Client: The target is the RlpA-like double-psi beta-barrel domain-containing protein from Mucorales.

Target sequence: MRKRGGKSSGSTSGSFSGTGTWFIPSTEGGSEGACGGNNKDNAPIVAMNKEQYGDTSSKSQWCGKKLKITSGGKSTTATVTDACPECKKGDLDLTTAVFKKLGDLDKGVLDITWEVAGDD

Starting antibody Fv: VH: QVQLQQSGAEVKKPGESLKISCEASGYNLAHLYVGWVRQMPGKGLEWMGIINVSRGKKRYSPPFQGQVTITADRSITTAYLEWSSLKASDTAMYYCARLFVIDNNYHLDPWGQGTLVTVSS VL: DIQMTQSPDSLAVSLGERATINCESSQTLFDEDDDENYLAWYQQKPGQPPKLLISWTSPHLSGVPDRFSGSGSGTSFTLTISSLQAEDVAVYYCQQYLDGYWTFGQGTRLEIK

Consultant: The structures and binding outcomes here are all predictions, with no laboratory measurements behind them.

Client: The first mutant is L:D34A, numbering sequentially along each chain, with H: for heavy, L: for light and no prefix for the target. In CDR-L1, L:Asp34 hydrogen-bonds to Asn42. What happens?

Consultant: The edit is predicted to be tolerated. Alanine makes no lasting contact, so that hydrogen bond probably contributes little. The starting design remains the current lead.

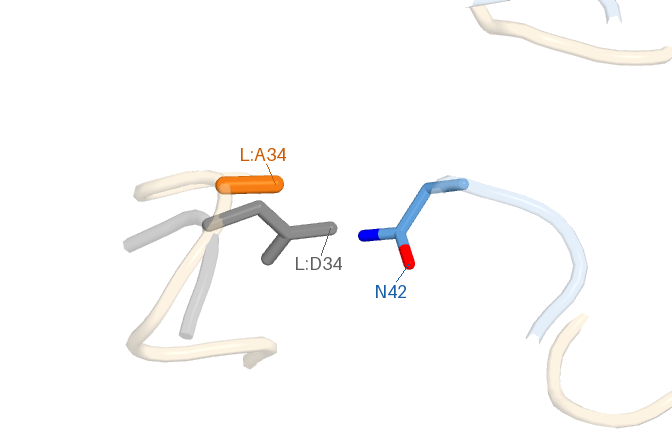
L:D34A beside target Asn42, with the old side chain gray, the new one orange and the target's residues blue. The close-ups each come from a single predicted structure, whose polar contacts are dashed; the text follows the consensus of the predictions, so the two can differ.

Client: What about H:A30T+H:N52R+H:Y106F? H:Ala30 in CDR-H1 rests against Val109, H:Asn52 in CDR-H2 hydrogen-bonds to Glu28, and H:Tyr106 in CDR-H3 lies against Ile24.

Consultant: Computed binding goes up, and this becomes the current lead. H:Arg52 forms salt bridges with Glu28 and Asp93, hydrogen-bonds to the Trp22 backbone and leans on Phe23. H:Thr30 has no stable partner, H:Phe106 only grazes Asp41 and Thr96, and L:Asp31 gains a hydrogen bond to Asn42. A long cation plausibly suits that acidic patch, though this mutant cannot separate the three edits.

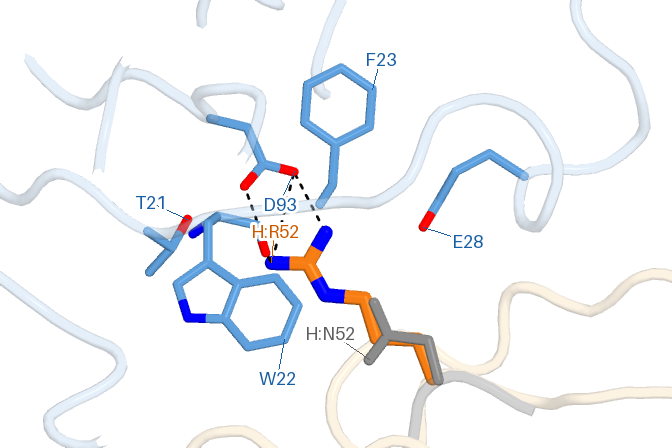
H:N52R with target Thr21, Trp22, Phe23, Glu28 and Asp93.

Client: H:Ile50 in CDR-H2 sits against Thr27. How does H:I50T fare?

Consultant: It is predicted to be damaging, so isoleucine stays. Threonine hardly reaches Thr27, and new contacts elsewhere, including H:Val101 with Thr96, do not compensate. The larger nonpolar side chain probably fills this space better.

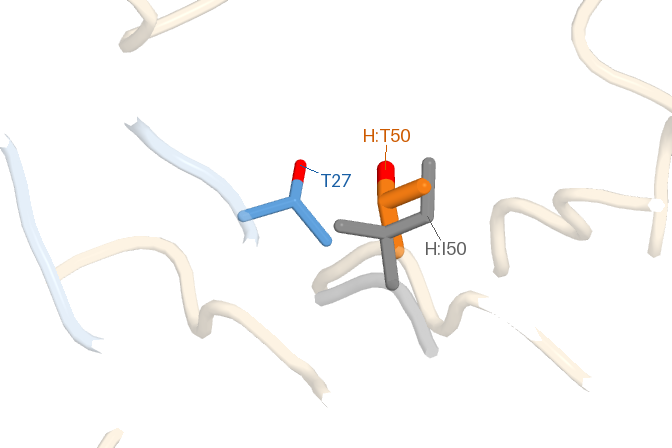
H:I50T beside target Thr27.

Client: Consider H:R52F+H:D103E+L:G100D. H:Arg52 holds Trp22, Phe23, Glu28 and Asp93. H:Asp103 in CDR-H3 skims Thr96, Lys100 and Leu105, while L:Gly100 in CDR-L3 brushes Ser26 and Asp41.

Consultant: Computed binding goes down sharply, and the mutant is dropped. No reliable bound arrangement emerges, so its contacts are unknown. Phenylalanine cannot form arginine's salt bridges, which is one likely cause, but the other edits may contribute.

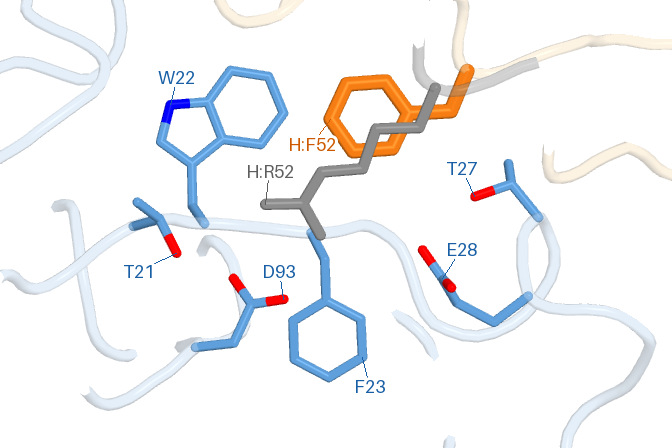
H:R52F with target Thr21, Trp22, Phe23, Thr27, Glu28 and Asp93.

Client: And H:Y33K+H:R55L? H:Tyr33 in CDR-H1 lies against Trp22 and Thr27 and hydrogen-bonds to Glu28 and the Ile24 backbone. H:Arg55 in CDR-H2 touches Glu86 and forms a salt bridge with Asp93.

Consultant: This pair is predicted to be severely damaging, and neither edit is kept. The antibody cannot be placed with confidence. Losing the aromatic ring, the charge beside Asp93, or both could be responsible.

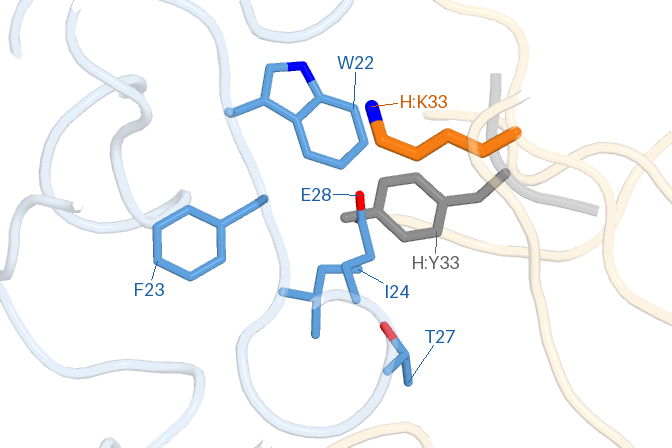
H:Y33K with target Trp22, Phe23, Ile24, Thr27 and Glu28.

Client: What does H:R52S do alone? It replaces the arginine bridging Glu28 and Asp93 with a small polar residue.

Consultant: Computed binding goes down a long way, so the current lead stands. Serine has no steady hold on the target. H:Arg55 gains a salt bridge to Glu28 while leaving Glu86, which apparently cannot make up for the missing arginine.

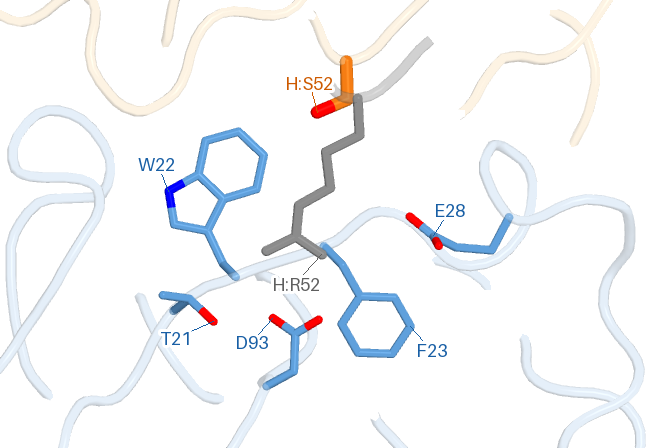
H:R52S with target Thr21, Trp22, Phe23, Glu28 and Asp93.

Client: Besides its polar contacts, that arginine leans on Phe23. What about the hydrophobic edit H:R52L?

Consultant: It is predicted to be strongly damaging and is discarded. Leucine finds no lasting partner, and H:Arg55 again leaves Glu86, although H:Thr30, H:Val101 and H:Asn104 gain contacts. Nonpolar bulk seems a poor match for carboxylates and a backbone hydrogen-bonding site.

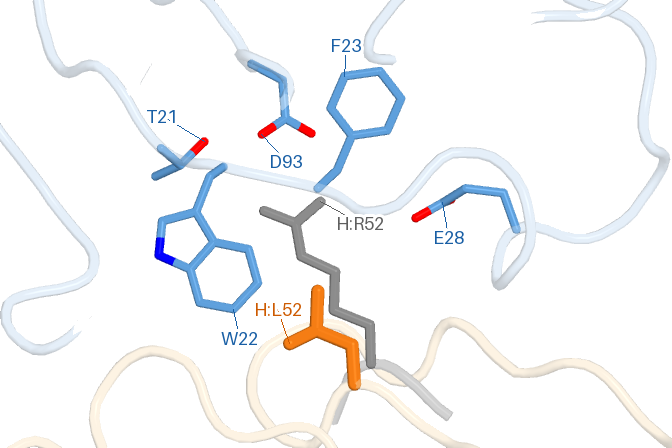
H:R52L with target Thr21, Trp22, Phe23, Glu28 and Asp93.

Client: H:R52Y puts a ring and a hydroxyl where arginine meets Trp22, Phe23 and those acids. What is the result?

Consultant: Computed binding goes down steeply, and arginine stays. The modelled complex is too uncertain to read contacts from. Presumably a rigid, neutral ring cannot reproduce arginine's charge and flexible reach.

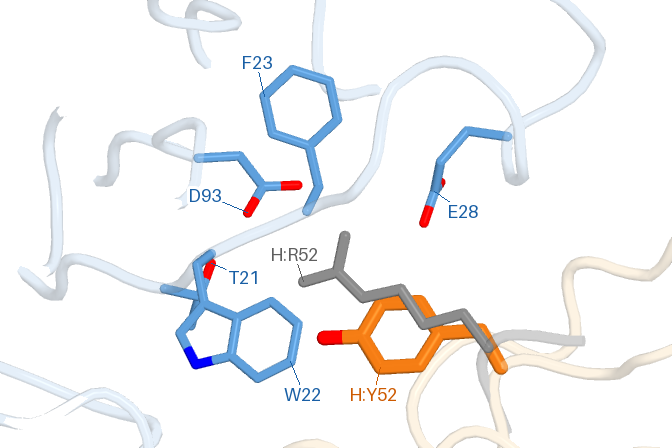
H:R52Y with target Thr21, Trp22, Phe23, Glu28 and Asp93.

Client: L:Y38N changes a CDR-L1 tyrosine that has no regular contact with the target. How does it compare?

Consultant: It is predicted to be advantageous and joins the current lead. L:Asn38 has no regular contact either. Elsewhere, H:Leu99 now meets Trp22 and L:Tyr97 hydrogen-bonds to Asp41, while L:Asp31 loses its bond to Asn42. Removing the ring may let neighbouring loops settle differently, an indirect effect.

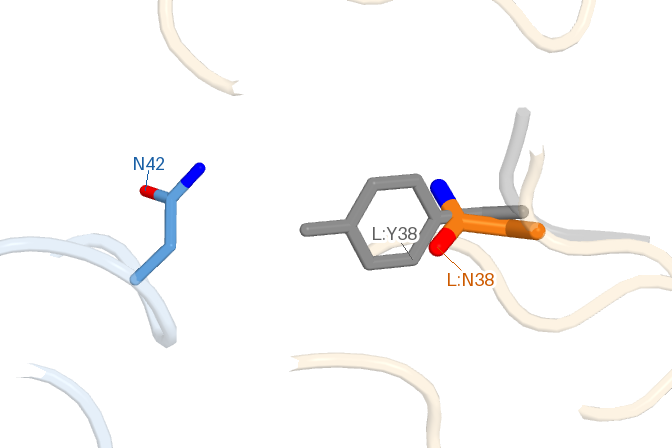
L:Y38N with target Asn42.

Client: Next is H:R52Y+H:R59Y. H:Arg52 still bridges Glu28 and Asp93, and H:Arg59, also in CDR-H2, rests on Ser26 and hydrogen-bonds to its backbone.

Consultant: The combination is predicted to be highly damaging and is set aside. H:Tyr52 only grazes Trp22 and Glu28, H:Tyr59 skims Ser26, Thr27 and Gly29, and H:Asn104 loses its hydrogen bond to Lys100. Given its earlier result alone, H:R52Y could account for the loss, leaving the effect of H:R59Y unknown.

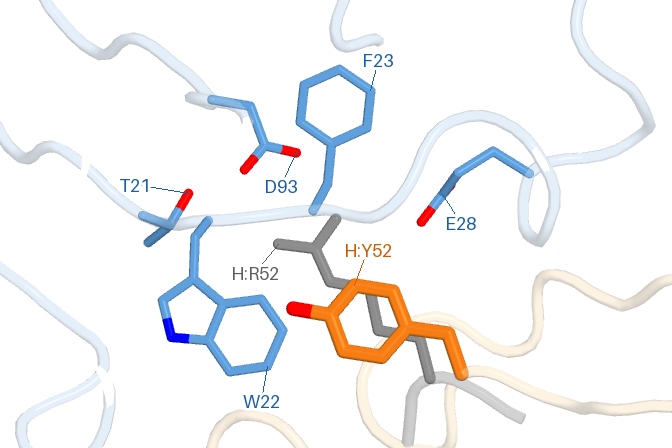
H:R52Y with target Thr21, Trp22, Phe23, Glu28 and Asp93.

Client: H:Tyr27 in CDR-H1 has no persistent target partner. What does H:Y27I do?

Consultant: Computed binding stays about level, and the current lead is unchanged. Isoleucine also stays clear of the target. H:Asn28 lets go of Asp106 and H:His31 loses its bond to the Trp22 backbone, while L:Asp99 meets Lys40. These shifts seem to have little net effect.

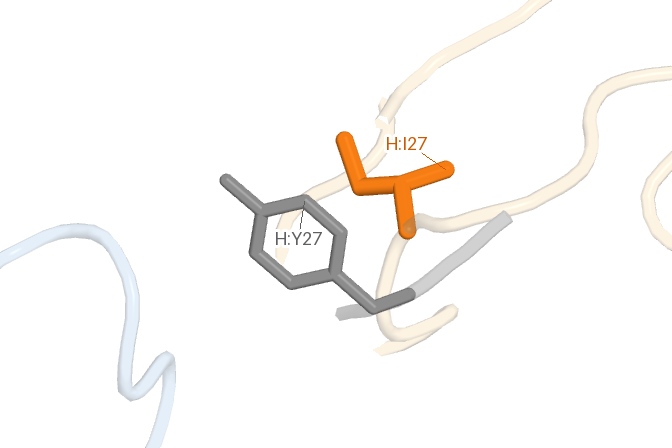
H:Y27I, with the old binder laid onto the new pose and no target residue close enough to draw.

Client: How about H:Y27D+L:D33E? In the current lead, neither H:Tyr27 nor L:Asp33 of CDR-L1 steadily touches the target.

Consultant: The pair is predicted to be tolerated, but is not carried forward. Neither new side chain engages the target, which probably explains the indifference. L:Asp31 regains its bond to Asn42, while H:Asn28 and H:Arg59 each lose some contact.

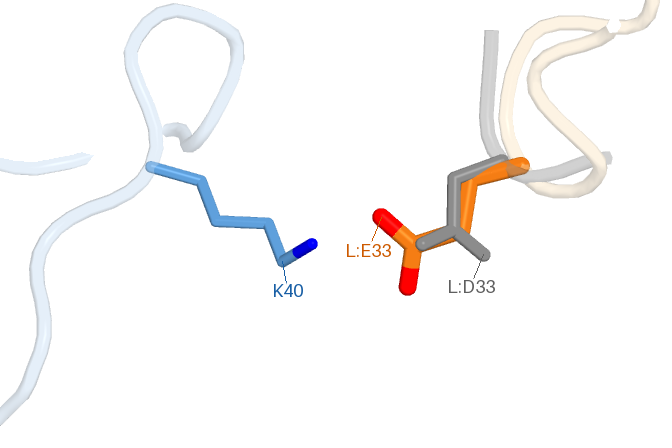
L:D33E with target Lys40.

Client: H:Asp103 only just reaches Lys100. What follows from lengthening it with H:D103E?

Consultant: Computed binding hardly moves, so aspartate stays. H:Glu103 forms a salt bridge with Lys100, L:Asp33 forms one with Lys40, and L:Asp31 bonds to Asn42. Such charge pairs may only repay the cost of shedding water.

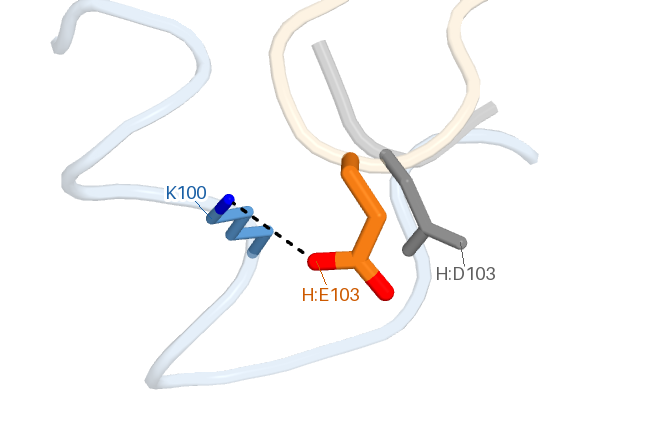
H:D103E beside target Lys100.

Client: Its CDR-H3 neighbour H:Asn104 hydrogen-bonds to Lys100. What about H:N104L?

Consultant: That edit is predicted to be tolerated, without displacing the current lead. Leucine settles against Asn42 and Ala97, perhaps trading a polar contact for packing of similar worth. Meanwhile, H:Tyr33 gains a hydrogen bond to Glu28 and H:Asn28 loses one to the Asp106 backbone.

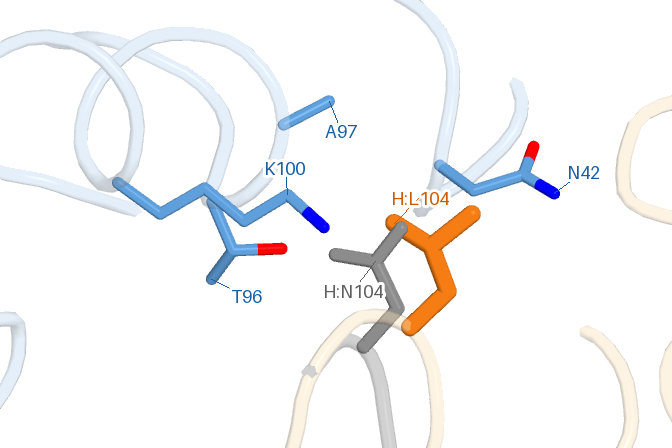
H:N104L with target Asn42, Thr96, Ala97 and Lys100.

Client: Take H:N28S+H:R52N+L:D34A. H:Asn28 in CDR-H1 touches Asp106 and Lys107 and bonds to the Asp106 backbone. H:Arg52 holds Trp22, Phe23, Glu28 and Asp93, and L:Asp34 hydrogen-bonds to Asn42.

Consultant: Computed binding is about the same, and the current lead stays. H:Ser28 keeps the Asp106 contacts, L:Ala34 rests on Asn42, and H:Asn52 scarcely reaches Glu28. New hydrogen bonds join H:Arg55 to Thr21, and both L:Asp31 and the H:Asn104 backbone to Asn42. The contacts do not clearly explain why losing arginine costs so little here. Asparagine may fit better than the other replacements, or the accompanying edits may compensate.

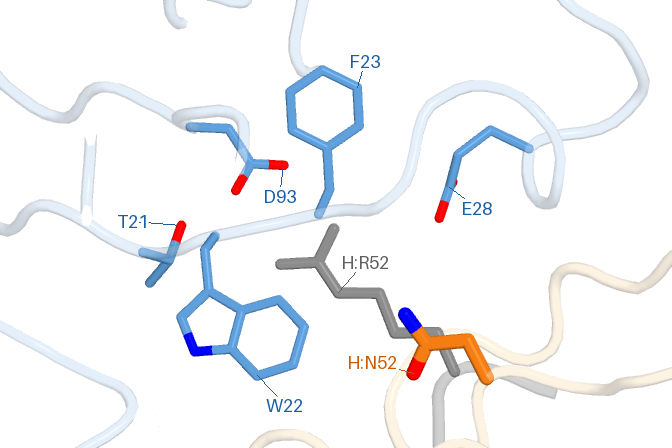
H:R52N with target Thr21, Trp22, Phe23, Glu28 and Asp93.

Client: What about H:H31N+L:D33Y? H:His31 in CDR-H1 lies against Trp22 and Gly108 and hydrogen-bonds to the Trp22 backbone. L:Asp33 has no stable partner.

Consultant: Computed binding goes up, making this the current lead. H:Asn31 preserves the histidine's contacts, while L:Tyr33 spreads across Lys40, Asn42, Ala43 and Pro44. L:Asp99 gains a salt bridge to Lys40 and H:Thr30 bonds to the Lys107 backbone, although H:Asn28 loses its Asp106 hydrogen bond and H:Ile50 leaves Thr27. The new aromatic packing is a plausible cause, but neither edit appears alone.

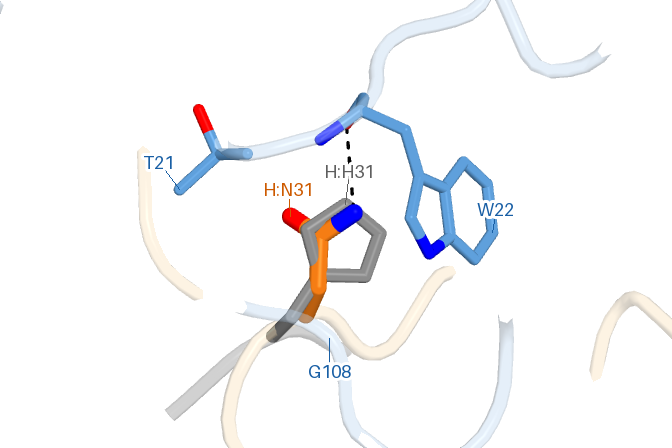
H:H31N with target Thr21, Trp22 and Gly108.

Client: Which design is best overall?

Consultant: That one, carrying H:A30T+H:H31N+H:N52R+H:Y106F+L:D33Y+L:Y38N. Its predicted binding is far better than the starting design's, and its interface is modelled with confidence.

Final sequence: VH: QVQLQQSGAEVKKPGESLKISCEASGYNLTNLYVGWVRQMPGKGLEWMGIIRVSRGKKRYSPPFQGQVTITADRSITTAYLEWSSLKASDTAMYYCARLFVIDNNFHLDPWGQGTLVTVSS VL: DIQMTQSPDSLAVSLGERATINCESSQTLFDEYDDENNLAWYQQKPGQPPKLLISWTSPHLSGVPDRFSGSGSGTSFTLTISSLQAEDVAVYYCQQYLDGYWTFGQGTRLEIK

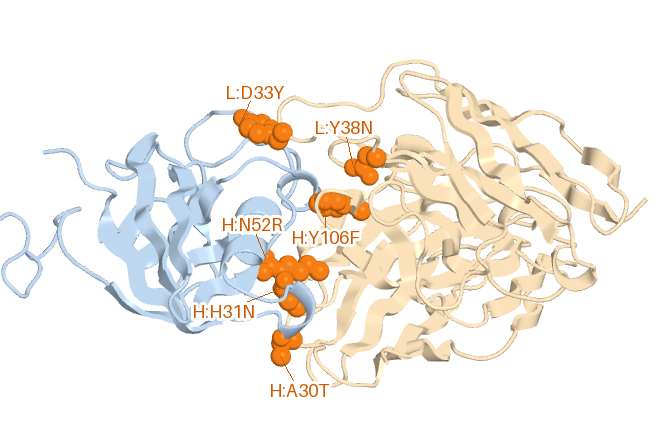
The whole final complex, with the target pale blue, the binder pale orange and side chains that differ from the start as orange spheres.

Client: What does this target want from a binder?

Consultant: The predictions favor positive charge in CDR-H2, facing Glu28, Glu86 and Asp93. Arginine at H:52 has the strongest support, with H:Arg55 and H:Lys57 alongside it. Around Trp22 and Ile24, the best design uses aromatic and aliphatic side chains, H:Tyr33, H:Leu99 and H:Phe106, while H:Asn31, H:Tyr33, H:Arg52 and H:Arg59 hydrogen-bond to the target's backbone. In the light chain, the predictions favor asparagine over tyrosine at L:38 and, together with H:Asn31, a tyrosine at L:33 covering the loop from Lys40 to Pro44.

They argue against serine, leucine or aromatic rings at H:52, threonine at H:50, and replacing H:Tyr33 and H:Arg55 together with lysine and leucine. Positions H:27, H:103, H:104 and L:34 accept the edits tried, and an added salt bridge to Lys100 brings no clear predicted gain.